# Substitutions in a minibinder against ribonuclease P protein

The target was the protein component of Chlorobiaceae ribonuclease P, an enzyme that processes precursor tRNA.

Target sequence: MSGRNDMPCGAHVHSLKKYEILRGRKAISRLFSSGDSLGSAVIRLLYMTLPAENGCRRSLPKVLFVVGKKKRPRAVDRNRIKRLMKEAYRYEKQLAMQCAKRHASEEDALLCMALVYTGKKLEIPSAGRFRKEVRFLLEGLLKAPSQG

Starting sequence of the 75-residue binder: DEEEIVKYIKKLRKKGKLSKKEMKKLKKLVKKEGKKFGYKLSDEQAEDAIDFMLDFIDLGVFSPNTFPVIFQLVQ

Computed backbone of the complex, before any changes:
Amino acid sequence: MSGRNDMPCGAHVHSLKKYEILRGRKAISRLFSSGDSLGSAVIRLLYMTLPAENGCRRSLPKVLFVVGKKKRPRAVDRNRIKRLMKEAYRYEKQLAMQCAKRHASEEDALLCMALVYTGKKLEIPSAGRFRKEVRFLLEGLLKAPSQG
Amino acid sequence: DEEEIVKYIKKLRKKGKLSKKEMKKLKKLVKKEGKKFGYKLSDEQAEDAIDFMLDFIDLGVFSPNTFPVIFQLVQ
């Protein structure tokens, strides 16, 4: 039954998230071993510019969303936090594209990011809080020195 | 030190817990490793780093090479 989620591309015109999600195991490993970070109250942005993979669309950066199991053992809470971060990112996508243009301006470069939830309080922050923090982090990234 | 941290983290992942003595030693090792990379970790930050190390095992990215990033994440 593994092929049942094979939806037509047209059904996801404004949410073509496949090319926006960081999936490559090598890229994820490099990001988590060598990336730089910026912090806000409950989120840290981990980022790195990597060589673009063959066949990769580099017009948009790639992102993944991380919520740790130790601090949030319940899957329902992790899924809600992940959904809130994902929605906040979607609202701020234009700013993320500006970051990619600055940090991955070379034709063969790709901006890779992870949004890592670091909140310690049991209460899950509001959607407005997540959007404010994601915007703050992306504004910081836009101003950060290029990695070179 | 990084080898010893990896041993304790894998034991913690496999067994679900460490003794109080082992946990105290693990925290001390993590703080020492953080200092090597220029991070002065509090007790809470060392506990958070251990939690991220376990999460990174689950993500399939855990190795000593991830320690500096983990120390960044707990700042």

The target site combined a helix bearing I28 and F32, strands bearing R44, L46, V66 and V116, and loops bearing K69, K70, K71 and K120. The binder faced it with helices 3 and 4 and their connecting loop.

All structures and binding effects were computed, not measured, and may be mistaken. Each mutant was made from the running best, initially the starting design.

## E44D/T66M

Binder E44 formed a salt bridge with target K120, and binder T66 touched target F32. The predicted effect on binding was strongly detrimental. No reliable pose emerged, so contacts could not explain the loss.

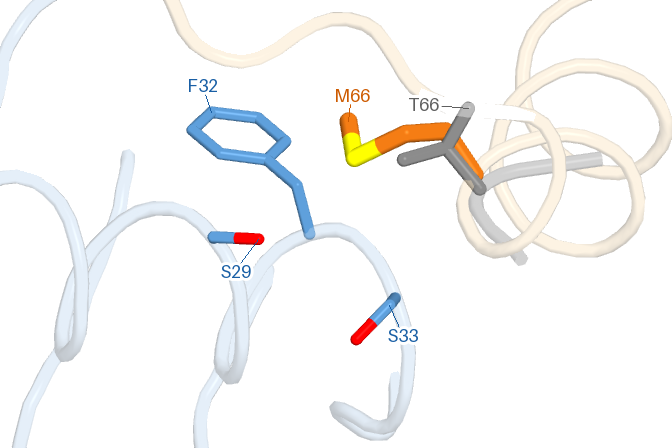
T66M beside target S29, F32 and S33, with the old side chain gray, the new one orange and target residues blue. Only one of the repeated predictions is pictured each time, with dashes for its possible hydrogen bonds; the text follows the consensus of the predictions, so the two can differ.

## F52R/D55P

In helix 3, F52 touched target V116, while D55 hydrogen-bonded to the backbone of target K69. Modelled affinity was far below that of the running best. The pose was uncertain, but arginine may have buried a charge, and proline may have disrupted the helix.

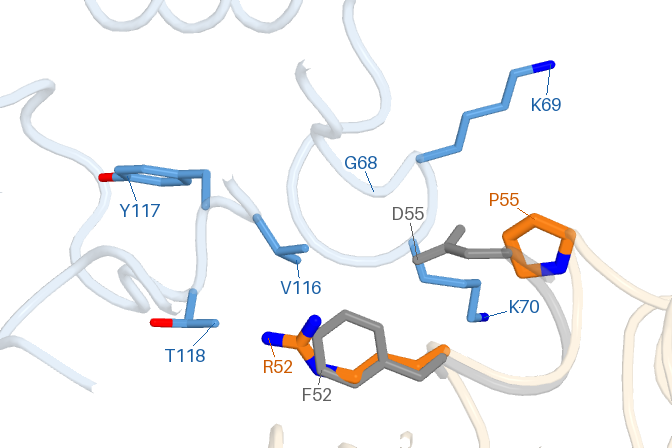
F52R/D55P overlaid on the earlier pose, near target G68, K69 and V116.

## V61Y/V69Q

Binder V61 contacted target I28, S29 and F32, and binder V69 met target F32, S33 and L46. The computed result was a large loss. The mutant could not be placed confidently; larger side chains perhaps crowded the target helix.

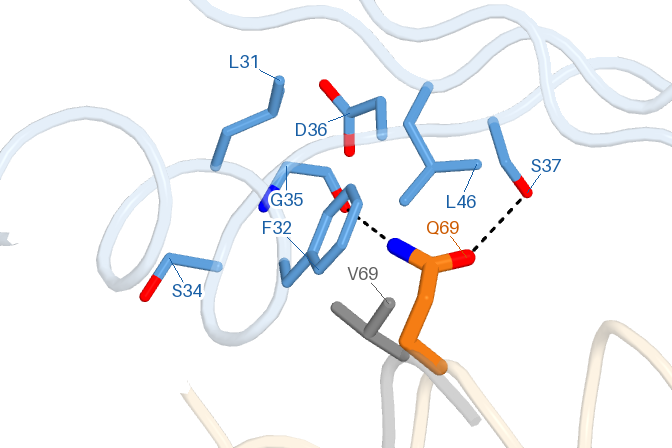
V69Q near target F32, S37 and L46.

## D48N

D48, in helix 3, formed salt bridges with target K71 and K120. The mutant was predicted to underperform the running best. N48 kept only a hydrogen bond to K71, and binder D51 lost its bridge to that lysine, suggesting that negative charge mattered here.

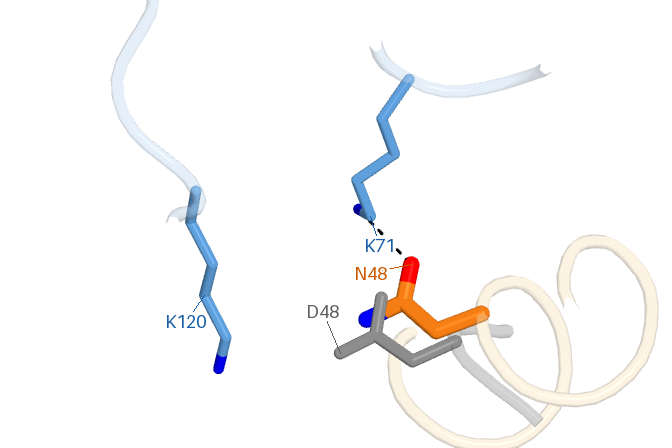
D48N with target K71 and K120.

## Q72E

Q72, in helix 4, hydrogen-bonded to target G35, S37 and R44. In predicted standing, the mutant fell far behind the running best. E72 gained a salt bridge with R44, which apparently did not repay the loss of those hydrogen bonds in this setting.

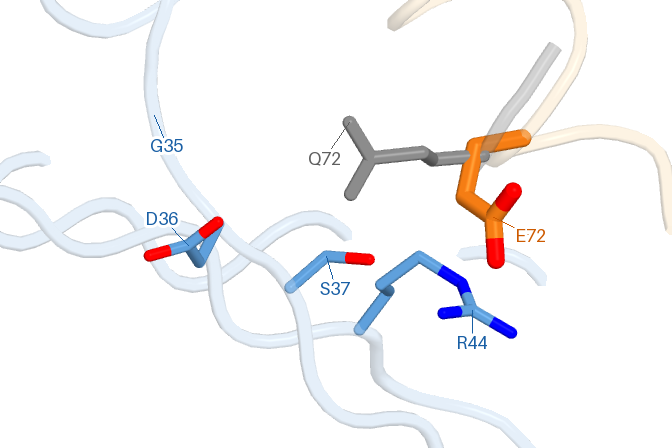
Q72E with target G35, S37 and R44.

## D48L/Q75R

Binder D48 paired with target K71 and K120, while the terminal Q75 grazed target R44. The computed effect was detrimental. L48 scarcely reached K71, and R75 sat close to R44, so lost attraction and added repulsion were both plausible causes.

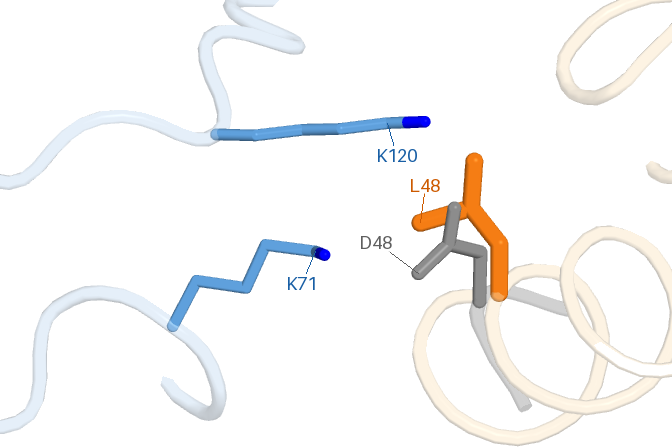
D48L with target K71 and K120.

## V69N/Q75D

Binder V69 rested against target F32, S33 and L46, and Q75 brushed target R44. Predicted affinity was much lower. No dependable pose resulted, though asparagine may have suited the nonpolar patch poorly.

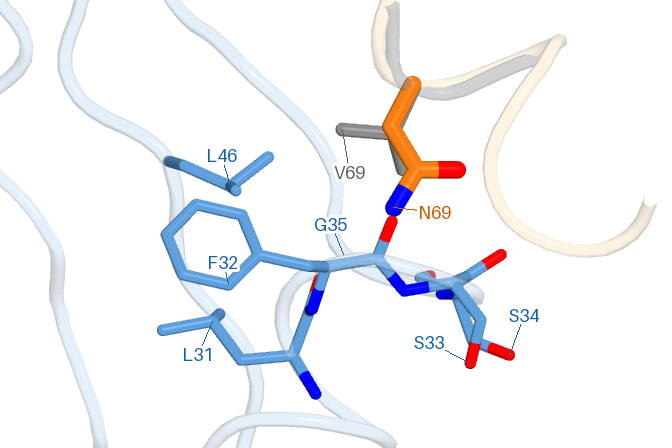
V69N overlaid on the earlier pose, near target F32, S33 and L46.

## L54D/T66L

Binder L54 had no consistent target contact, whereas T66 touched target F32. Modelled binding showed a large loss. Without a trustworthy pose, the cause remained open.

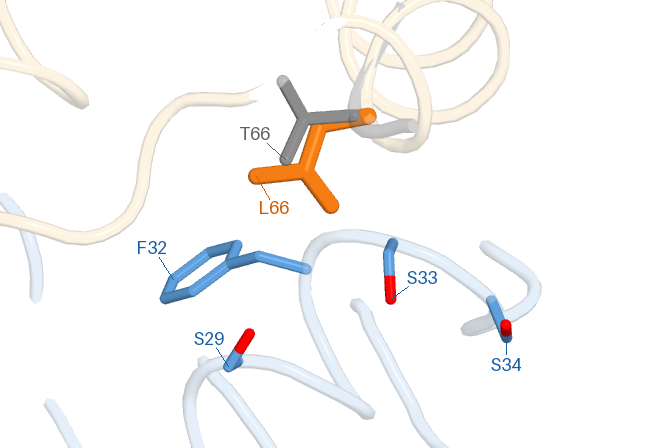
T66L overlaid on the earlier pose, near target S29, F32 and S33.

## D48Y/L73Y

Binder D48 bridged target K71 and K120, and L73 lay against target R44 and V116. The mutant was predicted to trail the running best by far. Its placement was unresolved, but lost charge and added bulk could both have contributed.

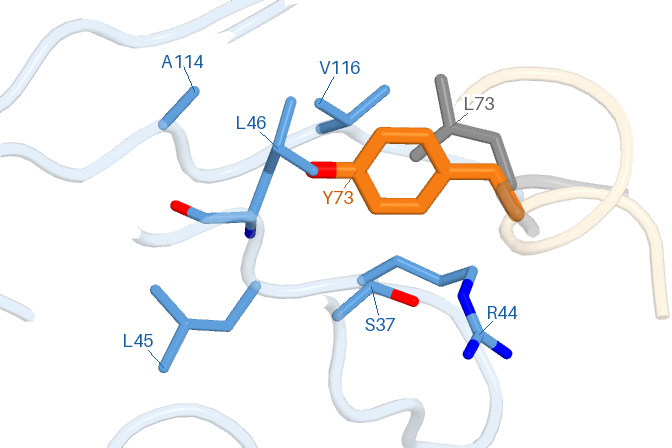
L73Y overlaid on the earlier pose, near target R44, L46 and V116.

## V61I/V69T

Both binder valines touched target F32, one from the loop and one from helix 4. In predicted standing, this pair outperformed the running best and was carried forward.

I61 retained the contacts with target I28, S29 and F32. T69 still touched target F32 and L46 and added a hydrogen bond to the F32 backbone. Threonine offers a hydroxyl on a valine-like shape, and isoleucine a little more nonpolar surface, so either could have helped.

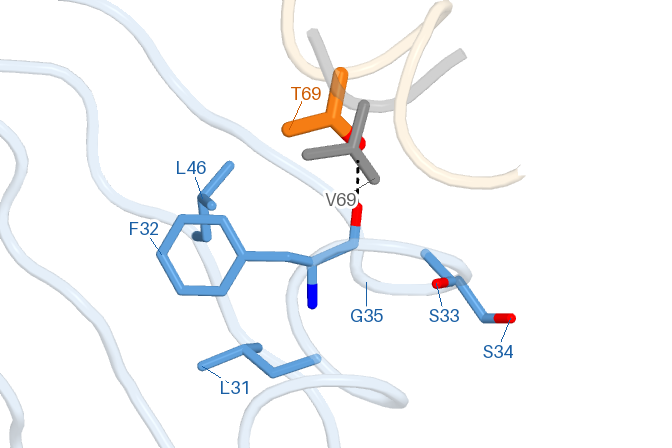
V69T with target F32, S33 and L46.

## F52W/Q72E

Binder F52 touched target V116, while Q72 hydrogen-bonded to target S37 and R44. The predicted effect was strongly favorable, and both substitutions joined the running best.

W52 spanned target V66, G68 and V116, and E72 preserved the glutamine's contacts. Since Q72E alone had hurt earlier, the broader ring was the likelier source of the gain. However, F52W was never tried alone, and the background had changed.

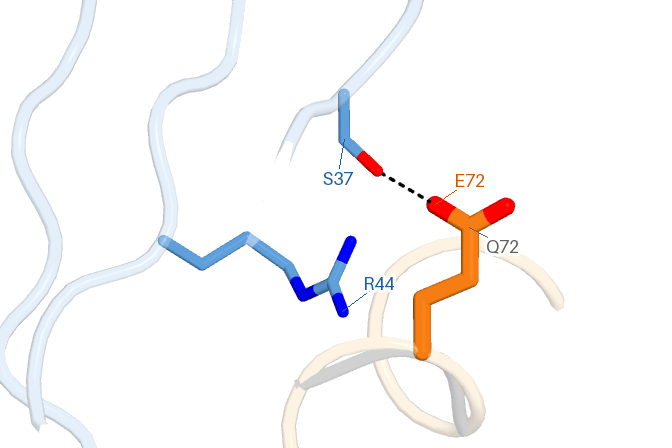
Q72E with target S37 and R44.

## L73H

Binder L73 nestled against target R44 and V116. Computed affinity dropped far below that of the running best. No convincing pose was found, but a polar ring probably replaced leucine's aliphatic surface poorly.

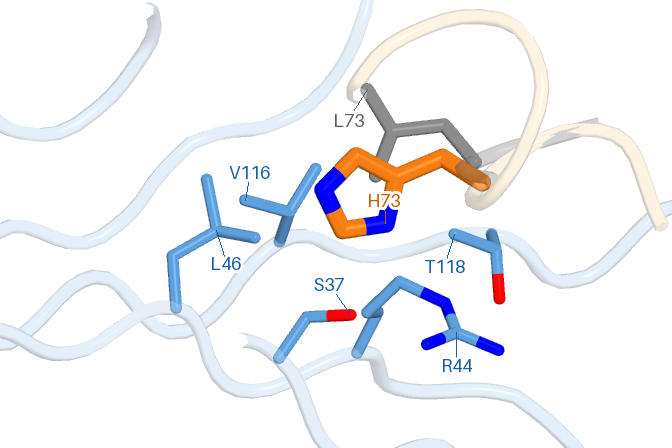
L73H overlaid on the earlier pose, near target R44, L46 and V116.

## L59M

L59, in helix 3, only skimmed target R25 and V66. The modelled result was a gain, making this mutant the running best. M59 settled against target F32 and V66, probably because its flexible, unbranched chain reached nonpolar surface that leucine covered poorly.

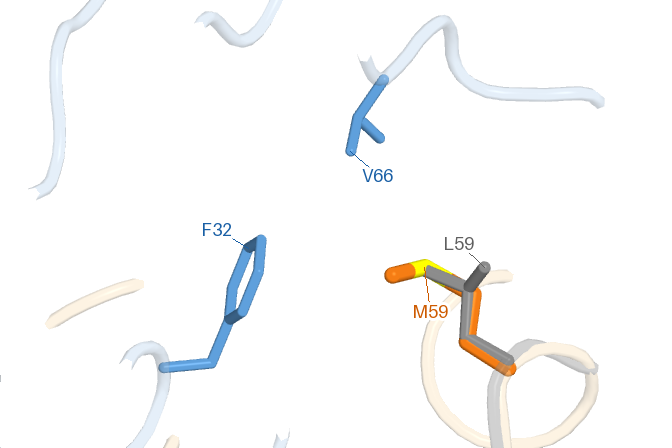
L59M with target F32 and V66.

## M59Y/L73T

Binder M59 contacted target F32 and V66, and L73 met target R44 and V116. The mutant was predicted to underperform the running best severely. Y59 kept V66 and hydrogen-bonded to the target V67 backbone but left F32, while the shorter T73 made only glancing contacts. Poorer packing at either position could have been responsible.

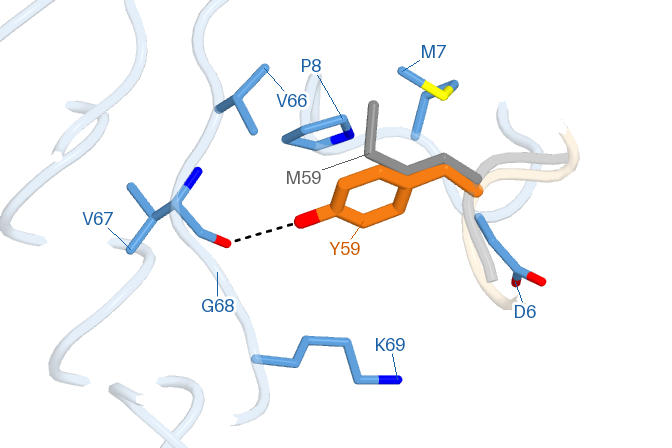
M59Y near target V66, V67 and G68.

## T66K/L73Y

In helix 4, T66 now touched target F32 and S33, and L73 touched target R44 and V116. The pair's computed standing was far below the running best. K66 added a hydrogen bond to target S29 and Y73 reached F32, but binder T69 lost target L46, and E72 lost its backbone hydrogen bond to R44. Extra bulk may have shifted the helix.

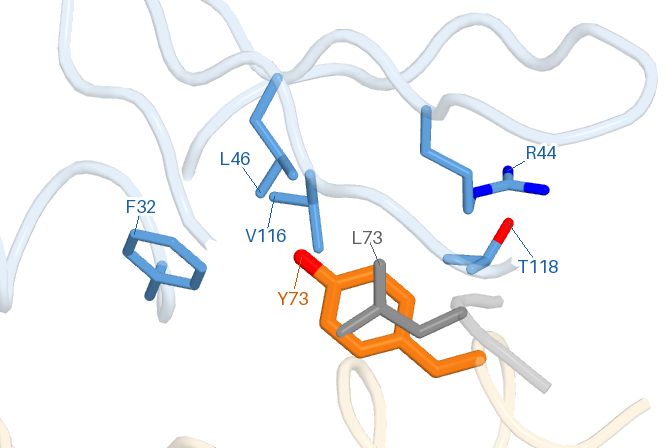
L73Y with target F32, R44 and V116.

## D55E/T66Y

Binder D55 hydrogen-bonded to the backbone of target K69 and K70, while T66 met target F32 and S33. The modelled effect was strongly detrimental. Y66 kept the same partners, but E55 lost the bond to K70, and binder L54 also left that lysine. The longer acid possibly fitted the target loop less well.

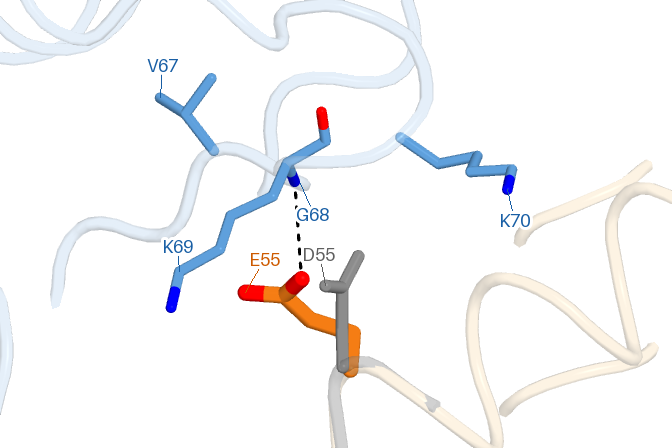
D55E with target G68, K69 and K70.

## D51N/L73P

Binder D51 leaned on target K70, and L73 on target R44 and V116. Expected affinity was much lower. N51 kept its contact, but P73 had no lasting partner, and binder E72 lost its backbone hydrogen bond to R44. Proline plausibly both removed packing and distorted helix 4.

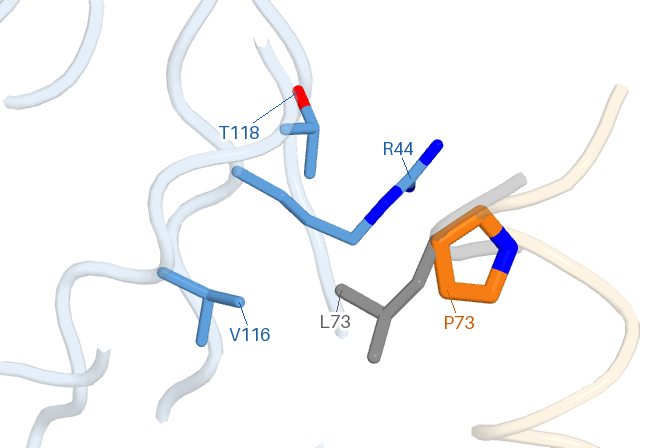
L73P near target R44, V116 and T118.

## T69H/V74Q

Binder T69 engaged target F32 and L46, while V74 grazed target K120. The predicted result was a large loss. Q74 remained peripheral, and H69 added contacts with target S33, S34 and G35, yet binder E72 again lost its backbone hydrogen bond to target R44. The larger ring may have displaced helix 4.

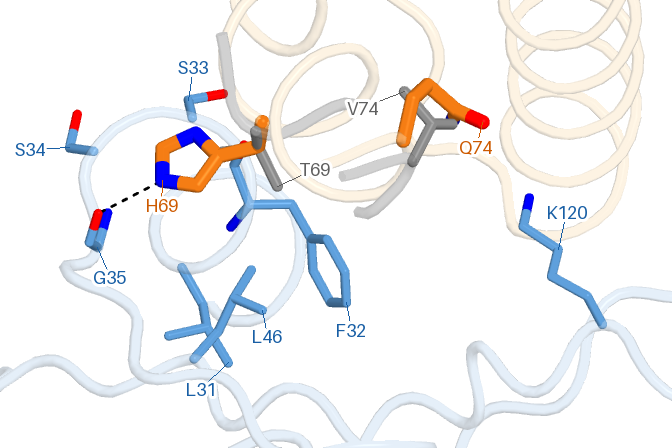
T69H/V74Q with target F32, G35, L46 and K120.

## The overall best design

The best design carried F52W/L59M/V61I/V69T/Q72E. It was predicted to bind far better than the start, with a confidently modelled interface.

Final sequence: DEEEIVKYIKKLRKKGKLSKKEMKKLKKLVKKEGKKFGYKLSDEQAEDAIDWMLDFIDMGIFSPNTFPTIFELVQ

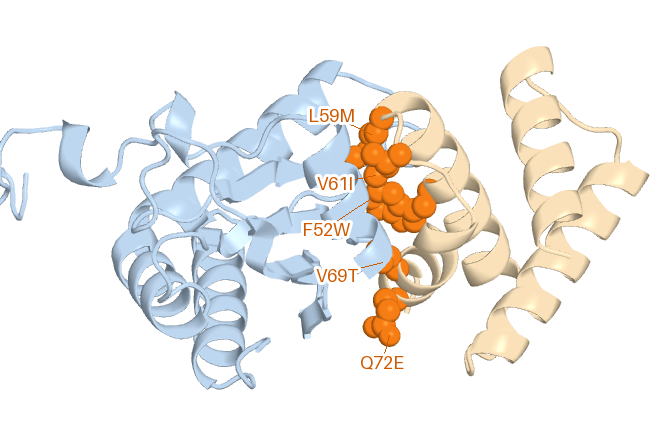
The final complex, with the target pale blue, the binder pale orange and side chains that differ from the start as orange spheres.

## What this target wants from a binder

The predictions favored well-fitted nonpolar side chains at the center: binder W52 on target V66 and V116, binder F56, M59 and I61 around target F32, and binder L73 against target R44 and V116. Small residues suited binder positions 66 and 69, with threonine at 69 also supplying a hydrogen bond to the target backbone.

At the basic loops, they favored aspartates: binder D48 for target K71 and K120, and binder D55 for the backbone of target K69 and K70. Binder E72 ended in a salt bridge with target R44, but its value appeared to depend on its surroundings.

The predictions argued against removing the charge at binder position 48 or replacing L73. Less certainly, because these substitutions came in pairs, they disfavored helical prolines, bulky residues at 66 or 69, and positive charge beside target R44. New contacts often failed to help when established ones were lost.